The target, a PqqD family protein of the HPr-rel-A system: MSTHSFWQSNNFQTLLIEDWGDEYTVFQPDSGKTHYLNQMSMHILSFLNQHSASVFDISSHLGEQFEQNSDKEFQQNIQKILYHLDALGLIKKVK

The starting design, a 64-residue minibinder: MTREELIAEIFEEIAREYSDYSDPEAALDIARRAVRIARERGIDLTEATFEPGEGKPKVEVIEL

The site centres on a target strand running through K33, T34, H35 and Y36, which pairs with the binder's first strand through backbone hydrogen bonds. On one side, the binder's second helix lies across target L16, E18, W20, T25 and F27. On the other, its C-terminal end meets the target helix bearing H84.

All structures and binding effects here come from computation rather than experiment. Each mutant is made from the incumbent, the best design so far, and compared with it.

Q: What does D20N, in a binder loop, do?

A: Predicted affinity increases, and the mutant becomes the incumbent. The swap removes a negative charge, but neither residue keeps a steady hold on the target. Elsewhere, binder T46 gains contact with target L37, though the contacts do not clearly explain the improvement.

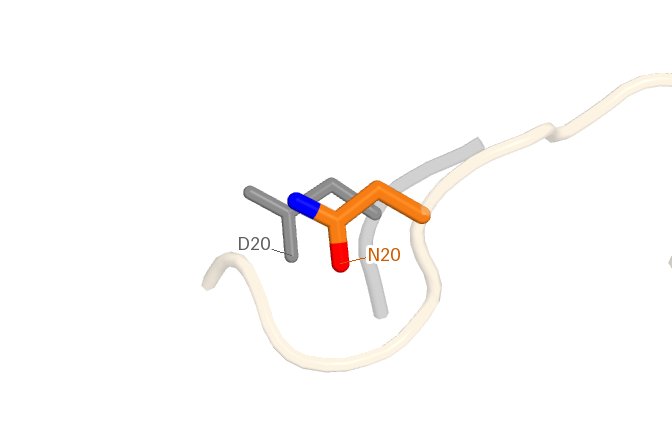
D20N, with the old side chain in gray and the new in orange; target residues, blue in close-ups, are too distant to appear here. Throughout, dashed lines are the polar contacts of just the one model drawn; the text follows the consensus of the predictions, so the two can differ.

Q: How does A48V, in the binder's first strand, fare?

A: Predicted affinity decreases, so alanine stays. Valine keeps the backbone hydrogen bond to target Y36 and adds packing against it, while binder A31 loses its backbone hydrogen bond to that tyrosine. The extra bulk may disturb the way this design fits around Y36.

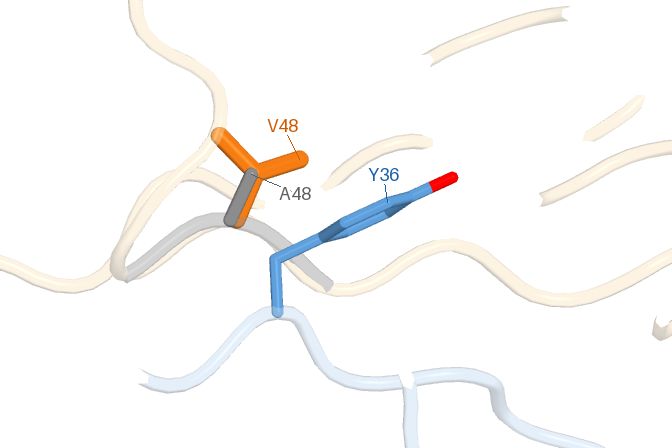
A48V beside target Y36.

Q: What if E51D shortens an acidic side chain on the same strand?

A: Predicted affinity increases, and D51 is carried forward. Aspartate rests against target K33 as glutamate did, and binder P52 now joins it, perhaps because the shorter side chain allows a closer approach. The bond from binder A31 to target Y36 disappears here too, so its loss alone is unlikely to explain the A48V result.

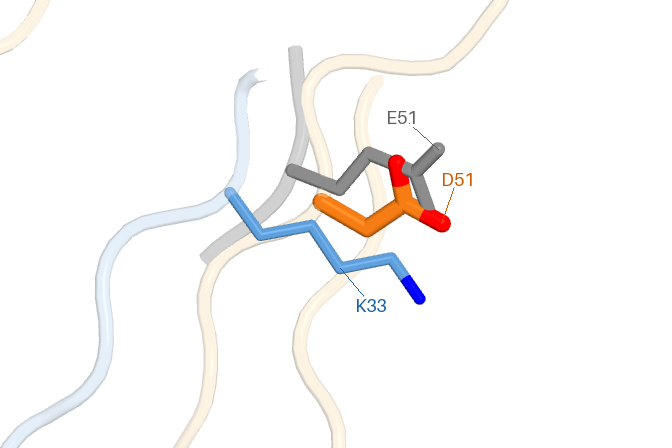
E51D next to target K33.

Q: What comes of R32M, in the binder's second helix?

A: The swap increases predicted affinity and joins the incumbent. Arginine lay against target E18 and W20, forming a salt bridge with E18. Methionine gives up that bridge and settles among target W20, E23, T25 and Y36, where a flexible, nonpolar chain plausibly suits the aromatic rings.

Other contacts rearrange. Binder L28 gains packing with target E18 and a backbone hydrogen bond to T25, and binder P24 reaches target L16, while binder F11, A27 and A31 lose contacts.

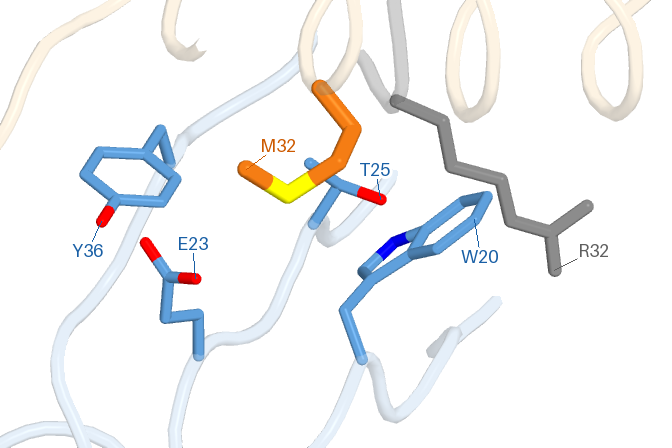
R32M among target W20, E23, T25 and Y36, with the old binder laid onto the new pose.

Q: And L64K, at the binder's C-terminus?

A: Predicted affinity decreases sharply, and leucine is retained. It sat against target I81, whereas lysine only grazes target N38. Trading a hydrophobic contact for a charge probably loosens this end. The second helix is affected too, gaining some contacts but losing those that binder P24 and L28 have just acquired.

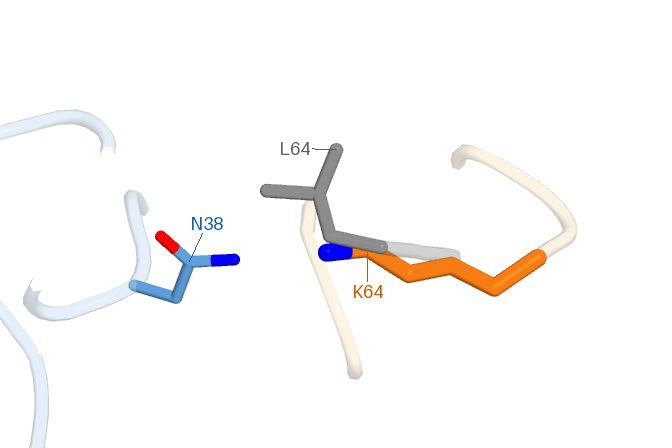
L64K and target N38, with the old binder superimposed on the new pose.

Q: What happens with T46N, at the start of the binder's first strand?

A: Predicted affinity is about the same, so the incumbent stands. Threonine only brushes target Y36 and N38, while asparagine forms a hydrogen bond to N38. That bond may do little more than replace one with water.

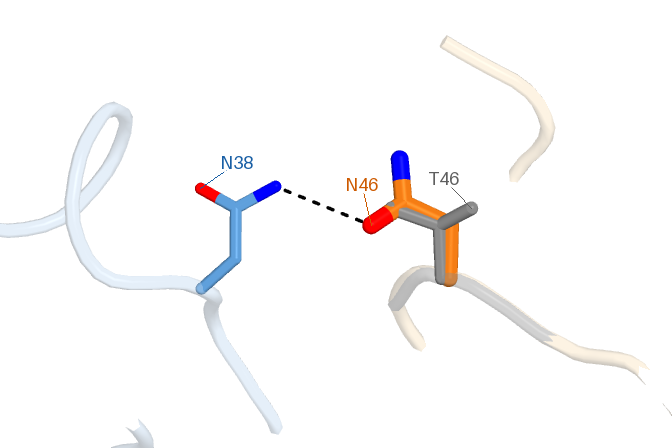
T46N alongside target N38.

Q: How do T46M and F50N, both in that strand, work together?

A: There is a large decrease in predicted affinity, and neither is kept. In the incumbent, T46 lightly touches target Y36 and N38, and the F50 backbone pairs with target T34. The mutant cannot be placed reliably on the target, so its contacts are unknown, and the loss cannot be assigned to either swap.

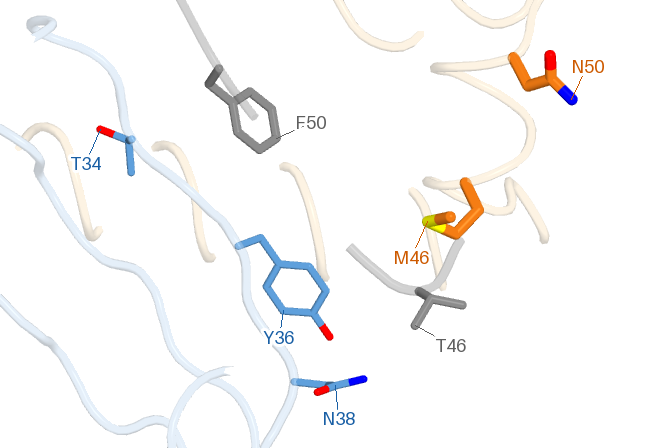
T46M and F50N laid onto the earlier design's pose, near target T34, Y36 and N38.

Q: What about T46K on its own?

A: Predicted affinity decreases steeply, and threonine stays. Lysine makes only glancing contact with target Y36. In the second helix, binder P24 and L28 lose contacts as M32, V35 and R39 gain others. Since asparagine is tolerated here, lysine's length or charge may be the trouble, though its own contacts do not show why.

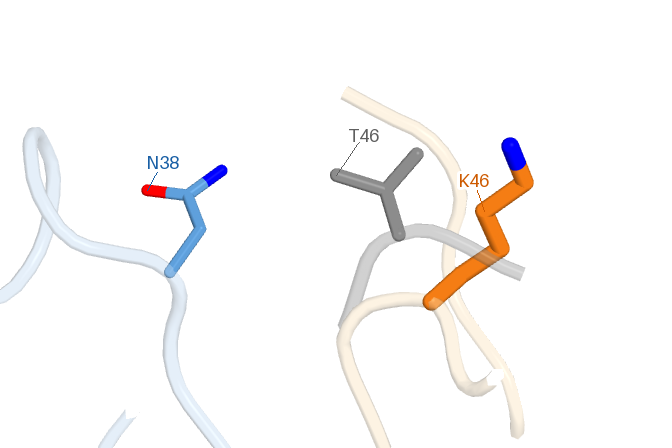
T46K near target N38.

Q: What follows from pairing E47I in the binder's first strand with I62H in its second?

A: Predicted affinity increases, and both swaps enter the incumbent. Glutamate touched target L37 and N38, with hydrogen bonds to S41 and the N38 backbone. Isoleucine instead nestles against target L37, S41 and L85, a plausible match for those leucines. Histidine keeps the old packing against target H84 and adds a hydrogen bond to it.

Binder T46 also gains backbone pairing with target N38 and packing against N38 and I81. Because the swaps arrive together, neither can take the credit alone.

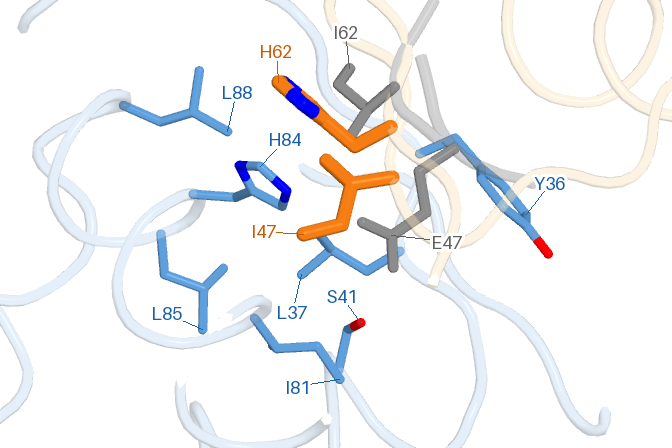
E47I and I62H with target Y36, L37, S41, I81, H84, L85 and L88.

Q: How does the binder respond to L45V, in the loop before its first strand?

A: Predicted affinity holds steady, and leucine remains. Both side chains lie against target Y36, so a smaller hydrophobic residue seems sufficient, even though binder T46 loses its packing with target N38.

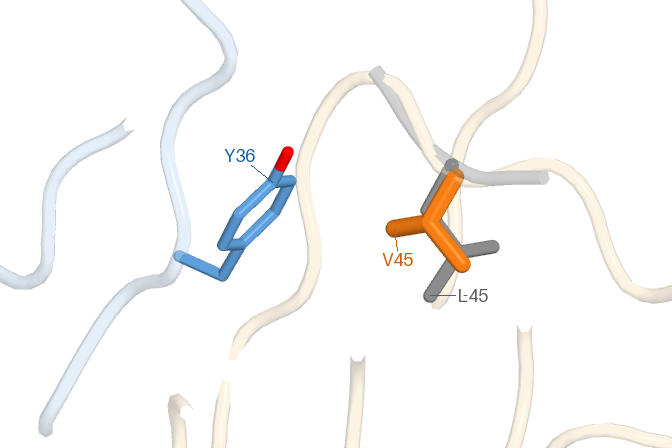
L45V beside target Y36.

Q: What does A48S do in the binder's first strand?

A: It greatly decreases predicted affinity and is dropped. Alanine's backbone pairs with target Y36, but the serine mutant has no dependable bound structure to compare. One possibility is that a hydroxyl is costly to bury here without a hydrogen-bonding partner.

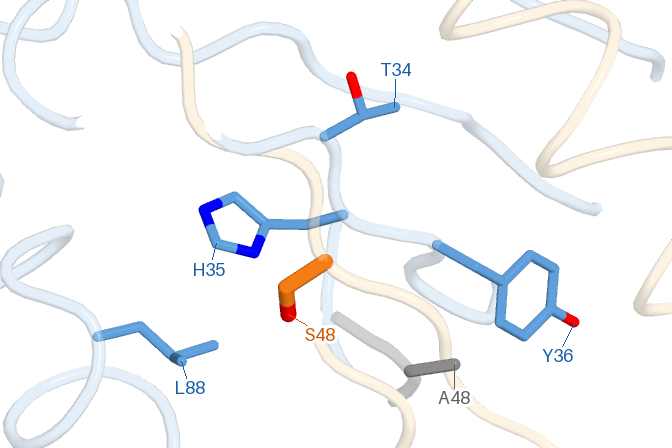
A48S placed on the earlier design's pose, with target T34, H35, Y36 and L88.

Q: What is the effect of E60V, in the binder's second strand?

A: Predicted affinity barely moves, and the swap is not adopted. Glutamate only skims target L88, and valine finds no lasting contact, which suggests a peripheral position. Gains elsewhere, including a backbone hydrogen bond from binder E63 to target H84, come with losses, including binder H62's bond to that histidine.

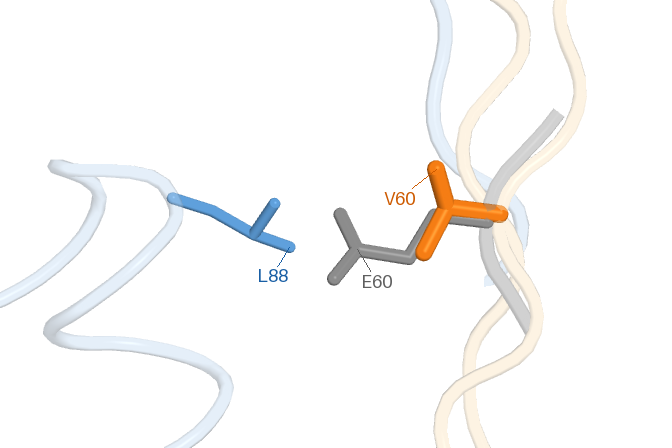
E60V and target L88.

Q: How does A48V fare in the present incumbent?

A: This time predicted affinity is essentially unchanged, and alanine stays. Valine again keeps the backbone bond and adds packing with target Y36, but binder L45 loses its contact there. The hydrogen bond to target H84 also passes from binder H62 to the E63 backbone. Valine's cost apparently depends on its surroundings, and in neither design does it help.

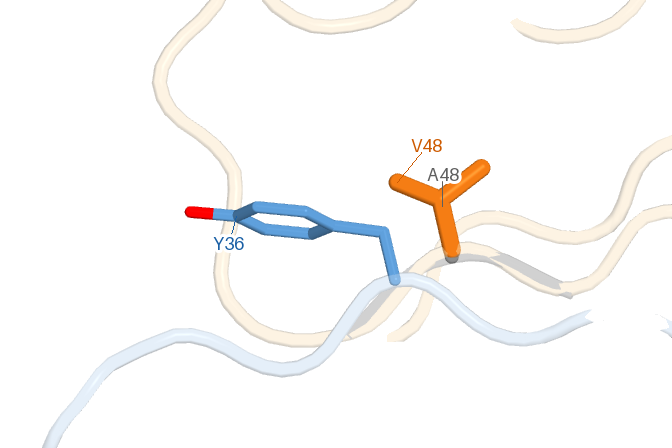
A48V in the later design, with target Y36.

Q: What about D29V, in the binder's second helix?

A: No real change in predicted affinity results, so aspartate is kept. Either residue leans against target W20, and making that contact nonpolar seems to add nothing.

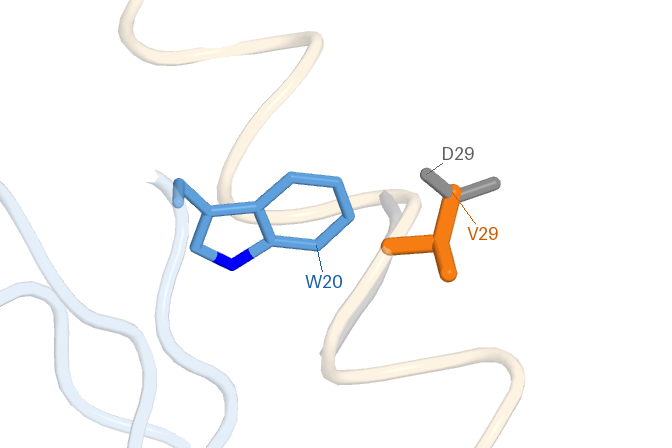
D29V next to target W20.

Q: What happens when F50K puts a charge on the binder's first strand?

A: Predicted affinity decreases by a wide margin, and the incumbent stands. F50 bonds to target T34 through its backbone, which lysine could in principle do too, yet no trustworthy pose emerges for the mutant. The ring may support the binder's fold or hold the strand in place, which would also fit the earlier mutant containing F50N.

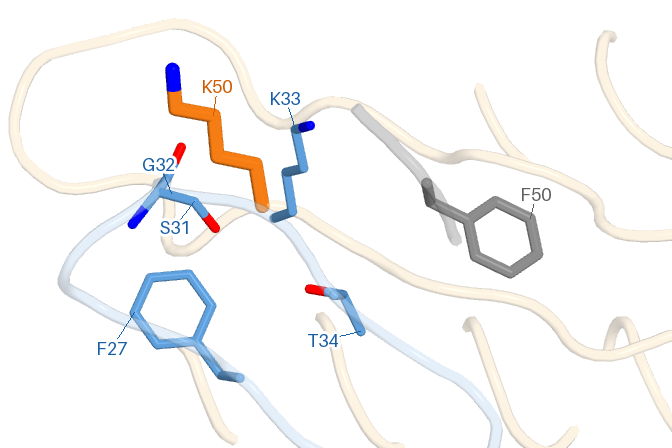
F50K laid onto the earlier design's pose, with target F27, S31, G32, K33 and T34.

Q: What does P24V do, early in the binder's second helix?

A: It leaves predicted affinity about level and is not carried forward. Valine meets target F27 just as proline does, so either compact nonpolar residue appears to serve. New packing between binder F50 and target T34 brings no evident benefit.

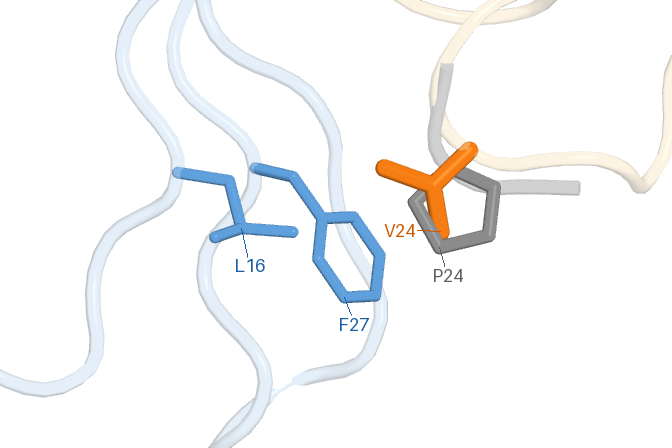
P24V with target L16 and F27.

Q: And A27L, a turn further along that helix?

A: Predicted affinity is much the same, so alanine remains. It scarcely reaches target T34, whereas leucine extends to target F27. There seems to be room for a larger side chain, but little reward for filling it.

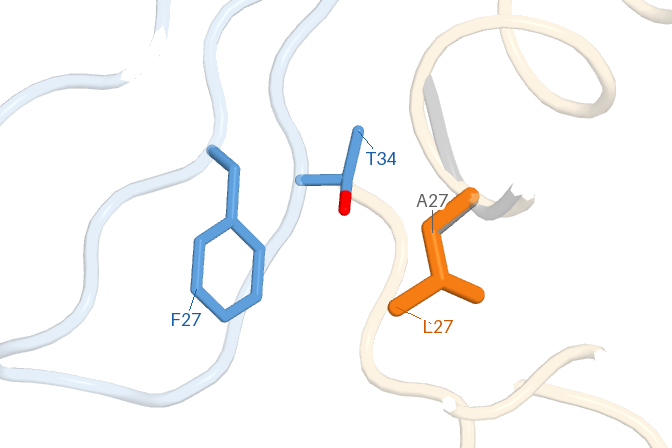
A27L near target F27 and T34.

Q: How does I47T, in the binder's first strand, turn out?

A: Predicted affinity decreases, and isoleucine stays. Threonine keeps contact with target L37 and picks up H84, but lets go of S41 and L85. Binder T46 also loses its packing with target N38 and I81. The smaller, more polar side chain probably fills this hydrophobic patch less well.

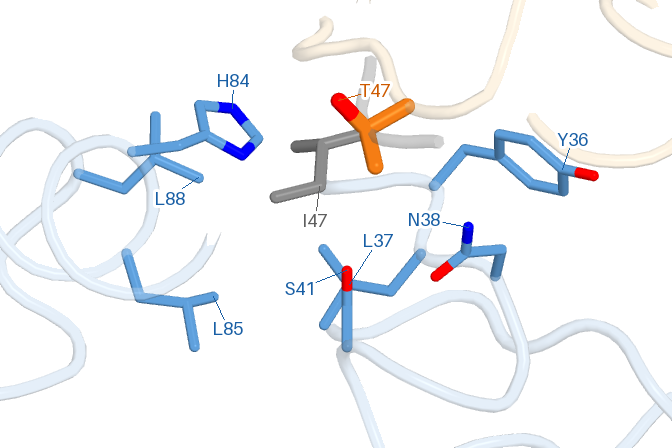
I47T among target Y36, L37, N38, S41, H84, L85 and L88.

Q: What results from combining P24L and M32F in the binder's second helix?

A: The pair strongly decreases predicted affinity and is set aside. Leucine keeps contact with target F27 and adds L16, while phenylalanine holds target W20 and E23 but loses T25 and Y36. Binder R36 also loses its hydrogen bond to the target W20 backbone, and binder I47 parts from target L37. A rigid ring may fit poorly where methionine can bend, but neither swap is tested alone.

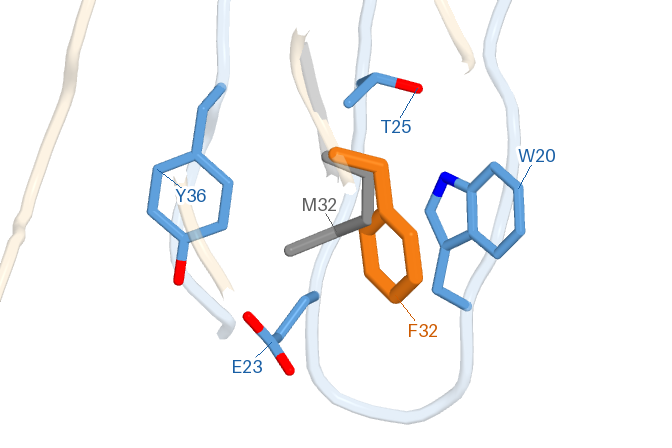
M32F with target W20, E23, T25 and Y36.

The best design overall carries D20N, R32M, E47I, E51D and I62H: MTREELIAEIFEEIAREYSNYSDPEAALDIAMRAVRIARERGIDLTIATFDPGEGKPKVEVHEL

Its predicted affinity is far higher than the starting design's, and its interface is modelled with confidence.

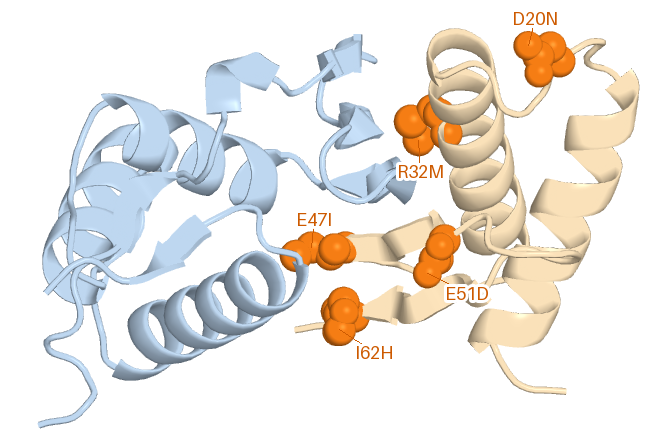
The whole final complex, with the target in pale blue, the binder in pale orange and the side chains that differ from the start as orange spheres.

Against this target, the predictions favor a binder strand whose backbone at positions 46, 48 and 50 pairs with target N38, Y36 and T34. Along that strand they favor threonine or asparagine at 46, a hydrophobic isoleucine at 47 for target L37 and L85, a small alanine at 48, phenylalanine at 50 and a short acidic residue at 51 beside target K33.

On one flank, they favor a flexible, nonpolar methionine at binder position 32 against target W20, T25 and Y36. Binder L28 packs nearby, and binder R36 and R39 form salt bridges with target E23. On the other flank, they favor leucine at binder position 64 against target I81 and, at least alongside binder I47, histidine at 62 against target H84.

The swaps to avoid are lysine at binder positions 46, 50 or 64, a small polar residue at 47 or 48, and the combination of P24L with M32F. Making binder positions 27, 29 or 60 more hydrophobic brings no predicted gain.